# Changing an antibody Fv against a STAS domain-containing protein

The target is a STAS domain-containing protein from Micromonosporaceae.

Target sequence: MRSSVLEVSTSPDGSVVIHPHGSVGPDRAVELQQLIVHTVRRVRPLRLIVDLADVHDLDPINLGSVAAACDLGDDHQVAVFLDNPNGSLARRLTAAGVPTQRVRVQ

Starting Fv, with its heavy chain (HC) and light chain (LC) each numbered sequentially: VH: QVQLVQSGAEVKKPGASVKVSCKAFGYTFTSHHMHWVRQAPGQGLEWVGWINPNSGNTNYAQKFQGRVTMTRDTSISTAYMELSRLRSDDTAVYYCARFELLIFGLGIWGQGTMVTVSS VL: DIQMTQSPSSVSASVGDRVTIACRASESIEYGLNWYQQRPGKAPQLLIYAASYLYSGVPSRFSGSGSGTDFTLTINSLQPEDFATYYCQQVFDIPWTFGGGTKLEIK

Predicted structure:
Amino acid sequence: MRSSVLEVSTSPDGSVVIHPHGSVGPDRAVELQQLIVHTVRRVRPLRLIVDLADVHDLDPINLGSVAAACDLGDDHQVAVFLDNPNGSLARRLTAAGVPTQRVRVQ
Amino acid sequence: QVQLVQSGAEVKKPGASVKVSCKAFGYTFTSHHMHWVRQAPGQGLEWVGWINPNSGNTNYAQKFQGRVTMTRDTSISTAYMELSRLRSDDTAVYYCARFELLIFGLGIWGQGTMVTVSS
Amino acid sequence: DIQMTQSPSSVSASVGDRVTIACRASESIEYGLNWYQQRPGKAPQLLIYAASYLYSGVPSRFSGSGSGTDFTLTINSLQPEDFATYYCQQVFDIPWTFGGGTKLEIK
């Protein structure tokens, strides 16, 4: 099982992309939450993308942080999207209350 | 101080409906989902569903789909759960509980509302 | 639905004892397990979230461990106020099911 790594990049259009890898457990919760908050409140890109293509497991605390990012973005004019979750993760995001339009396949 | 205060006990006949209220104090009502959990006498806990008080969106356990309706009135910080076509095995204490998304858990609970269904 | 099995269904212990309660999920729930305490006649109260993190105000004699399918709640140095029923709850997928409970009786 791969250890999680939180990669951050900026796309040519100015979007910020957070790209977690592997299993994102509770030990990463503070790091992920701080990264999201910093991006939305300080960097203020037009778009924040959390790319979940390489995420196998996302524990409920980190899922909660990702779900909360959508509301935080709305408050700061940052469009937040959750890209490429596997089928199980997509279902769990929706069950936690993430609007379906925020969950994308890219 | 954060508190959830529920409506009083209800006695209903089979086939009737019941509507339980849950008034929130001490926090921004629309900032947290409200969950409903029931407990039959001498039994364990059963998740019924949640409502997002901000949007009005809901999610119900499949077992209750078609019989439960969760609503809210944001002007009085109150959530409601209505259960229809009551049966004797719906006899339970019904709890509202505030969901805390960042810990993914039910941190604050109402005192419970006893609903008794008997002929 | 993910089934949650608690054991034992009841346990008797003395003040000062160490008590361990088990909870098993029918499939992996990773760290998505919460523990609640319910005293007689009261609403449940959250003790532990994410398998091992203490909720605000919970005494340090409570601890949780485990991941995947097998979880434990441990109470060190049992106190009289710990007489209650303890429930686990999986919060991995809908419906977020509870275990059947473990009743702790103080001798």

All structures and outcomes here come from computer predictions of the binding interface, not from measurements.

## Design 1: HC histidine 33 to tyrosine

HC His33 only grazes target Ala96 and Gly97. Judged against the starting Fv, the tyrosine variant's predicted hold on the target is looser. No reliable bound structure emerges, so contacts cannot explain the loss. The starting Fv remains the running best.

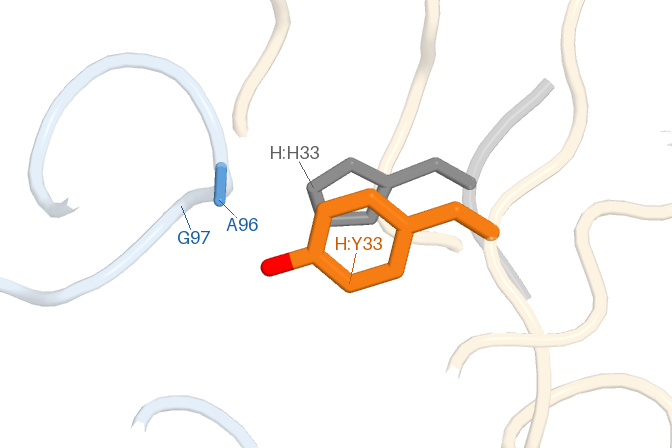
HC histidine 33 to tyrosine near target Ala96 and Gly97, with the old side chain gray, the new one orange and target residues blue. The close-ups each come from a single predicted structure, whose polar contacts are dashed; the discussion ignores those that don't recur across predictions.

## Design 2: HC asparagine 52 to lysine

HC Asn52, in CDR-H2, makes no consistent contact with the target. Lysine is modeled in its place, and it appears to enhance binding greatly. HC Lys52 rests against target Gly97 and hydrogen-bonds to its backbone. The longer side chain probably spans a gap that asparagine cannot. This design becomes the running best.

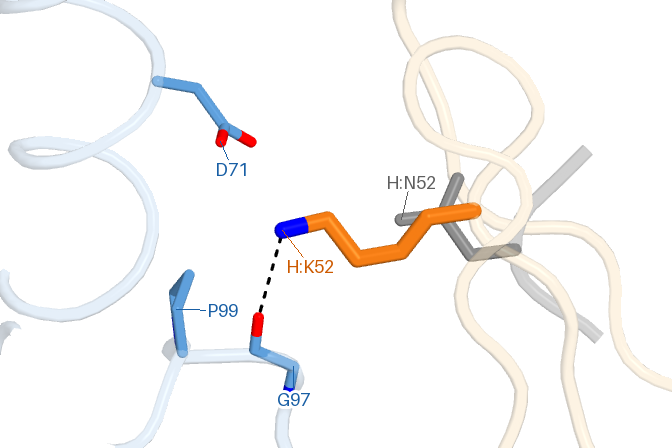
HC asparagine 52 to lysine, with target Asp71, Gly97 and Pro99.

## Design 3: HC leucine 101 to phenylalanine

HC Leu101, in CDR-H3, lies against a target helix at Gly64, Ala67 and Ala68. The change is predicted to hurt binding badly and is dropped. Phenylalanine meets the same residues, so contacts alone do not explain the result. A rigid ring may fit this surface of small residues less well than a branched aliphatic chain.

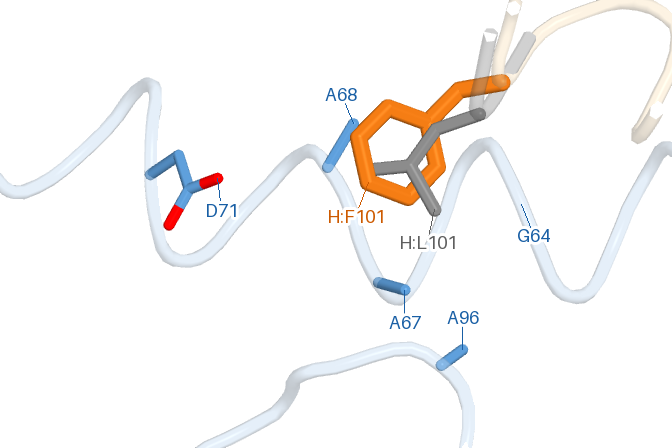
HC leucine 101 to phenylalanine, with target Gly64, Ala67 and Ala68.

## Design 4: HC leucine 101 to glycine; LC tyrosine 49 to arginine, phenylalanine 92 to alanine and tryptophan 96 to tyrosine

HC Leu101 covers the target helix, while LC Tyr49, Phe92 and Trp96 touch target Ile61, Arg92 and Ala95, respectively. Together, the changes sharply lower predicted affinity, and none is kept. The complex cannot be modeled reliably. Lost hydrophobic surface is a plausible cause, but no single change can be blamed.

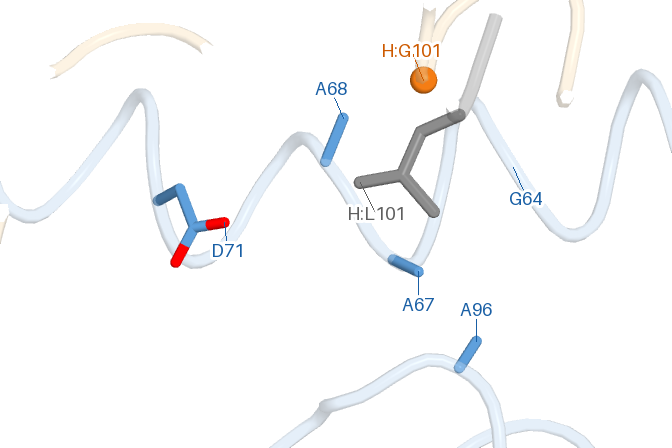
HC leucine 101 to glycine, with target Gly64, Ala67 and Ala68.

## Design 5: HC leucine 102 to serine; LC glutamate 30 to aspartate, valine 91 to threonine and isoleucine 94 to proline

HC Leu102 contacts target Gln33 and Ser65. LC Glu30 sits against the like-charged target Asp57, and LC Val91 and Ile94 touch target Pro60 and Ala95, respectively. Applied to the running best, the set is predicted to disfavor binding and is discarded.

LC Thr91 and Pro94 preserve the old contacts, but HC Ser102 only brushes target Gln33 and Ile61, and LC Asp30 hardly reaches target Asp59. Reduced packing at HC 102 may contribute.

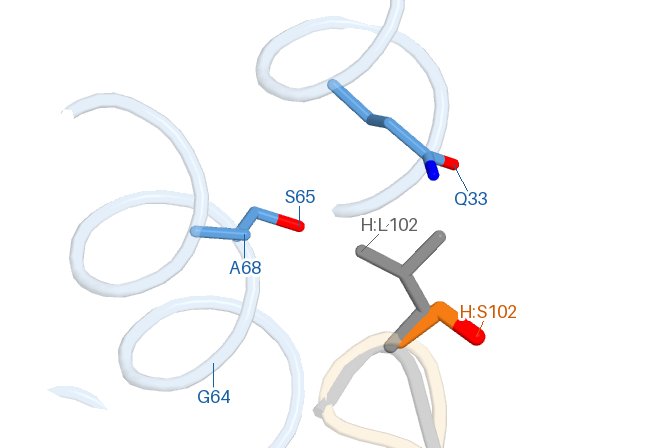
HC leucine 102 to serine, with target Gln33 and Ser65.

## Design 6: LC valine 91 to methionine

LC Val91, in CDR-L3, rests on target Pro60. The methionine variant's computed hold is neither firmer nor looser than that of the running best, so valine stays. Methionine touches the same proline, and its extra length apparently finds nothing more.

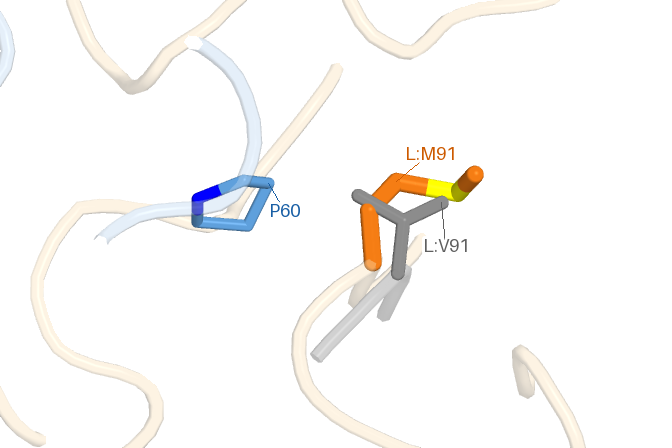
LC valine 91 to methionine, with target Pro60.

## Design 7: HC leucine 101 to tyrosine; LC tyrosine 31 to leucine, alanine 50 to glycine and aspartate 93 to glycine

HC Leu101 lies on the target helix, LC Tyr31 on target Pro26, and LC Ala50 on target Ile61. LC Asp93 forms a salt bridge with target Arg91 and touches the adjacent Arg92. Modeled together, the changes appear to impair binding severely and are set aside.

The Fv's placement becomes uncertain. A ring at HC 101 is already costly alone in design 3, and removing the salt bridge's acidic partner may add to the loss.

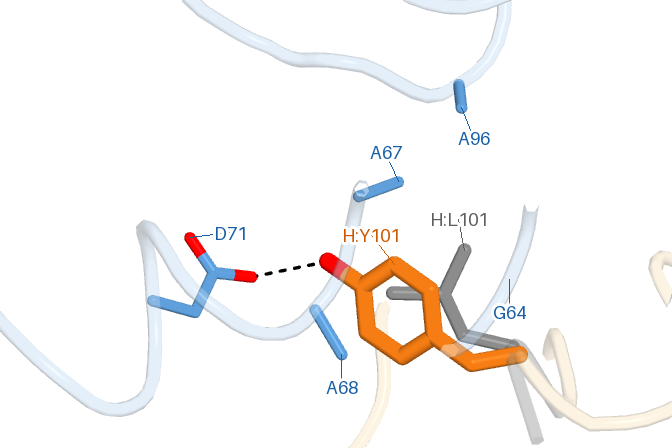
HC leucine 101 to tyrosine, with target Gly64, Ala67 and Ala68.

## Design 8: LC alanine 50 to leucine

LC Ala50, in CDR-L2, sits against target Ile61. The change hurts predicted binding greatly, so alanine stays. There is no dependable structure to inspect, but a space that suits a methyl group may be too tight for leucine.

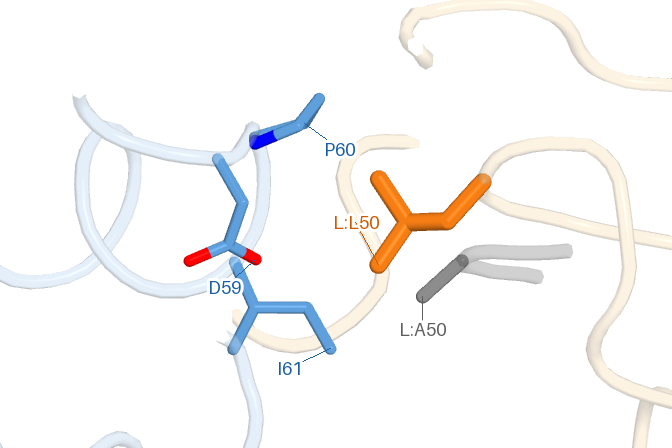
LC alanine 50 to leucine, with target Asp59, Pro60 and Ile61.

## Design 9: HC leucine 102 to alanine; LC glutamate 30 to aspartate

HC Leu102 touches target Gln33 and Ser65, and LC Glu30 touches target Asp57. The pair lowers computed affinity and is not kept.

HC Ala102 only skims target Ile61, LC Asp30 lightly touches target Asp57 and Asp59, and HC Leu101 loses contact with target Ala67. Bulk at HC 102 may support the loop's packing, although both this design and design 5 also carry LC Asp30, so the effects cannot be separated.

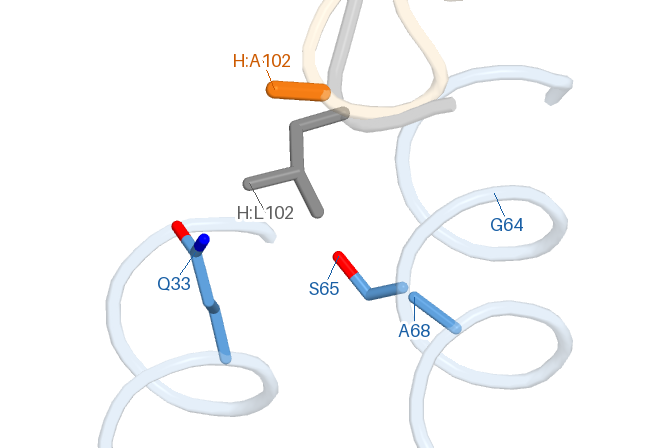
HC leucine 102 to alanine, with target Gln33 and Ser65.

## Design 10: HC phenylalanine 104 to tyrosine; LC alanine 51 to aspartate, valine 91 to threonine and phenylalanine 92 to tyrosine

HC Phe104 nestles among target Pro60, Leu63, Gly64 and Ala96. LC Val91 and Phe92 touch target Pro60 and Arg92, respectively, while LC Ala51 has no stable contact. Applied to the running best, these changes strongly disfavor modeled binding and are dropped.

No trustworthy bound arrangement is found. Burying a hydroxyl in the nonpolar patch around HC 104 could be costly, but that change is not tested alone.

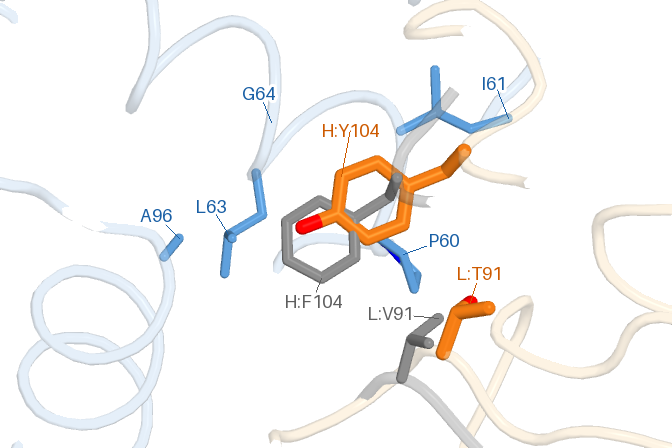
HC phenylalanine 104 to tyrosine and LC valine 91 to threonine, with target Pro60, Leu63, Gly64 and Ala96.

## Design 11: LC phenylalanine 92 to tyrosine

LC Phe92 lies against target Arg92 and makes a backbone hydrogen bond to it. Judged against the running best, the tyrosine variant's predicted hold is firmer.

Tyrosine keeps both interactions and adds packing and a hydrogen bond with target Asp57. A ring with a polar tip probably suits this charged patch. The same change is part of design 10, showing how a group can hide a useful member. It joins HC Lys52 in the running best.

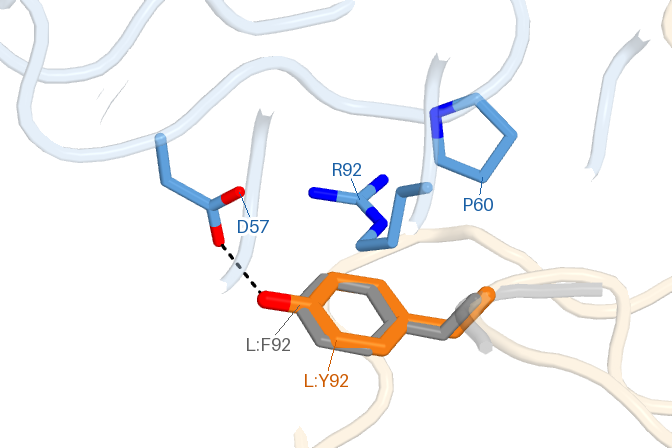
LC phenylalanine 92 to tyrosine, with target Asp57, Pro60 and Arg92.

## Design 12: LC tyrosine 31 to serine and glycine 32 to serine

In CDR-L1, Tyr31 rests on target Pro26, and Gly32 just reaches target Pro60. Two serines are modeled here, and they appear to enhance binding. Both enter the running best.

LC Ser32 packs against target Pro60, while LC Ser31 only brushes target Asp59 and Pro60. LC Tyr53 gains contact with target Ile61, and LC Val91 loses its contact with target Pro60. The light chain may settle into a better fit, though neither change can take sole credit.

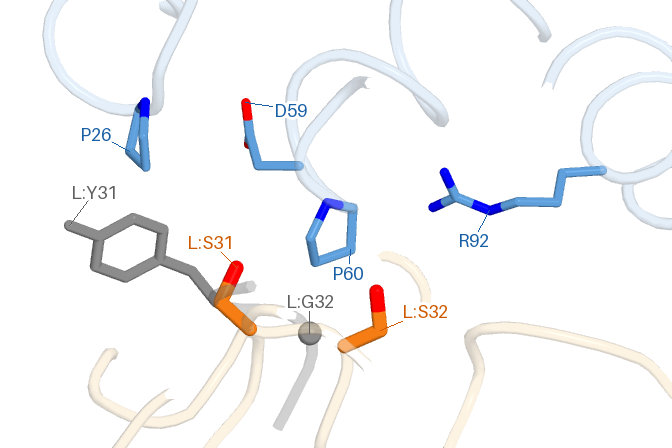
LC tyrosine 31 to serine and glycine 32 to serine, with target Pro26, Asp59 and Pro60.

## Design 13: HC asparagine 59 to glutamine

HC Asn59 makes glancing contact with target Ala95. The change is neutral for predicted binding and is not kept. Glutamine finds no lasting contact, suggesting that neither amide contributes much.

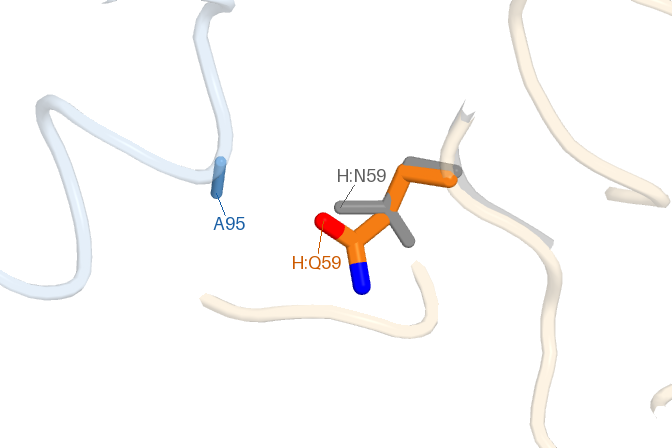
HC asparagine 59 to glutamine, with target Ala95.

## Design 14: LC glutamate 30 to serine

LC Glu30 holds its negative charge close to target Asp57. Serine leaves expected affinity about unchanged, so glutamate stays. LC Ser30 only grazes that aspartate, and LC Tyr92 loses its hydrogen bond to it. Relief of repulsion may offset the lost bond, or both may matter little.

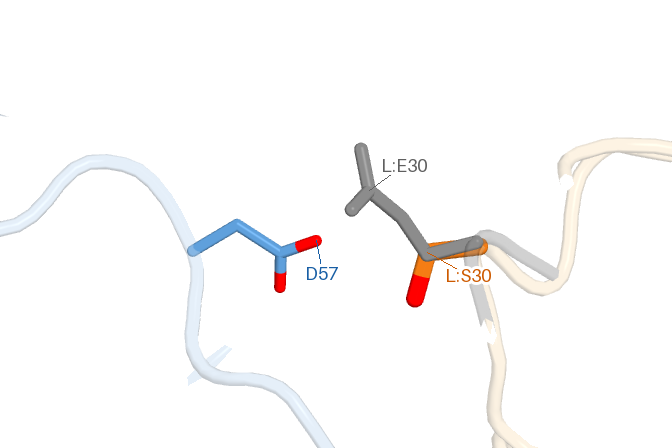
LC glutamate 30 to serine, with target Asp57.

## Design 15: HC asparagine 54 to arginine

HC Asn54 has no persistent target contact. Applied to the running best, the change is computed to be binding-neutral and is not adopted. Arginine does form salt bridges with target Asp71 and Asp75. The cost of stripping water from the charges and fixing a flexible side chain may cancel their benefit.

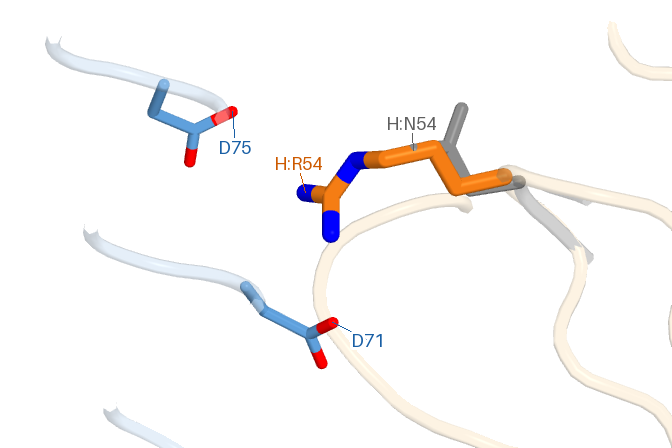
HC asparagine 54 to arginine, with target Asp71 and Asp75.

## Design 16: HC asparagine 59 to methionine, leucine 101 to isoleucine and leucine 102 to tyrosine; LC serine 31 to leucine

HC Asn59 grazes target Ala95, HC Leu101 covers target Gly64, Ala67 and Ala68, and HC Leu102 touches target Ser65. LC Ser31 brushes target Asp59 and Pro60. This variant's predicted hold is firmer than that of the running best, and all four changes are kept.

HC Ile101 preserves the helix contacts, and HC Tyr102 spreads over target Gln33, Ser65 and Ala68. HC Met59 reaches target Thr94, and LC Leu31 meets target Pro26. Broader packing probably explains the gain, but each change's share is unknown.

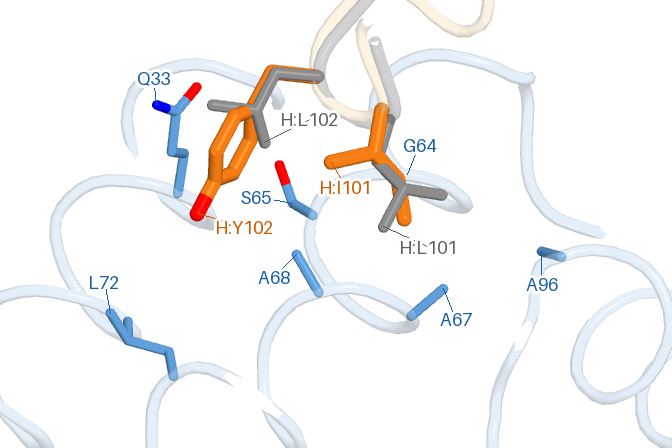
HC leucine 101 to isoleucine and leucine 102 to tyrosine, with target Gln33, Gly64, Ser65, Ala67 and Ala68.

## The changes carried forward

Design 16 is the overall best, with a confidently modeled interface and far better predicted binding than the starting Fv. It carries HC Lys52, Met59, Ile101 and Tyr102, and LC Leu31, Ser32 and Tyr92. In this complex, HC Lys52 also forms a salt bridge with target Asp71, while LC Tyr92 retains only its interactions with target Arg92.

Final sequence: VH: QVQLVQSGAEVKKPGASVKVSCKAFGYTFTSHHMHWVRQAPGQGLEWVGWIKPNSGNTMYAQKFQGRVTMTRDTSISTAYMELSRLRSDDTAVYYCARFEIYIFGLGIWGQGTMVTVSS VL: DIQMTQSPSSVSASVGDRVTIACRASESIELSLNWYQQRPGKAPQLLIYAASYLYSGVPSRFSGSGSGTDFTLTINSLQPEDFATYYCQQVYDIPWTFGGGTKLEIK

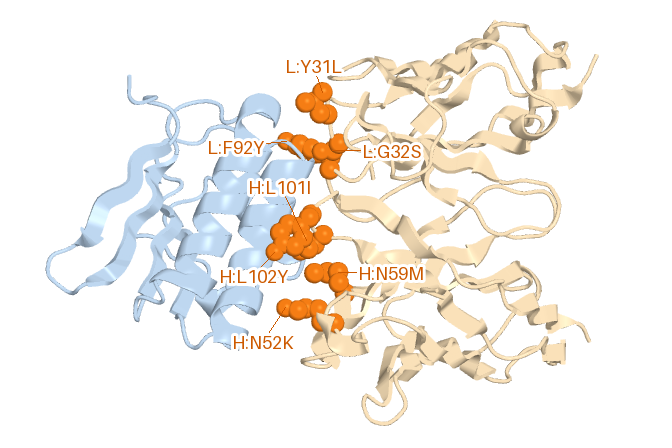
The whole final complex, with the target pale blue, the binder pale orange and side chains that differ from the start as orange spheres.

## What this target wants from a binder

The predictions favor close, largely nonpolar packing along the target helix from Pro60 to Ala68. That means a branched aliphatic residue at HC 101, a small one at LC 50 and, on the evidence of grouped changes, a large residue at HC 102, phenylalanine at HC 104 and serine at LC 32.

The clearest single preferences are lysine at HC 52, reaching the backbone of target Gly97, and tyrosine at LC 92, against target Arg92. The favored design also retains HC Trp50, LC Ile94 and LC Trp96 around target Ala95, LC Tyr49 and Tyr53 on target Ile61, and LC Asp93 opposite target Arg91, although none is tested alone.

The predictions argue against a ring at HC 101 or bulk at LC 50 and, less directly, against shrinking HC 102 or trimming several hydrophobic contacts at once. Extra salt bridges from HC 54 bring no predicted advantage.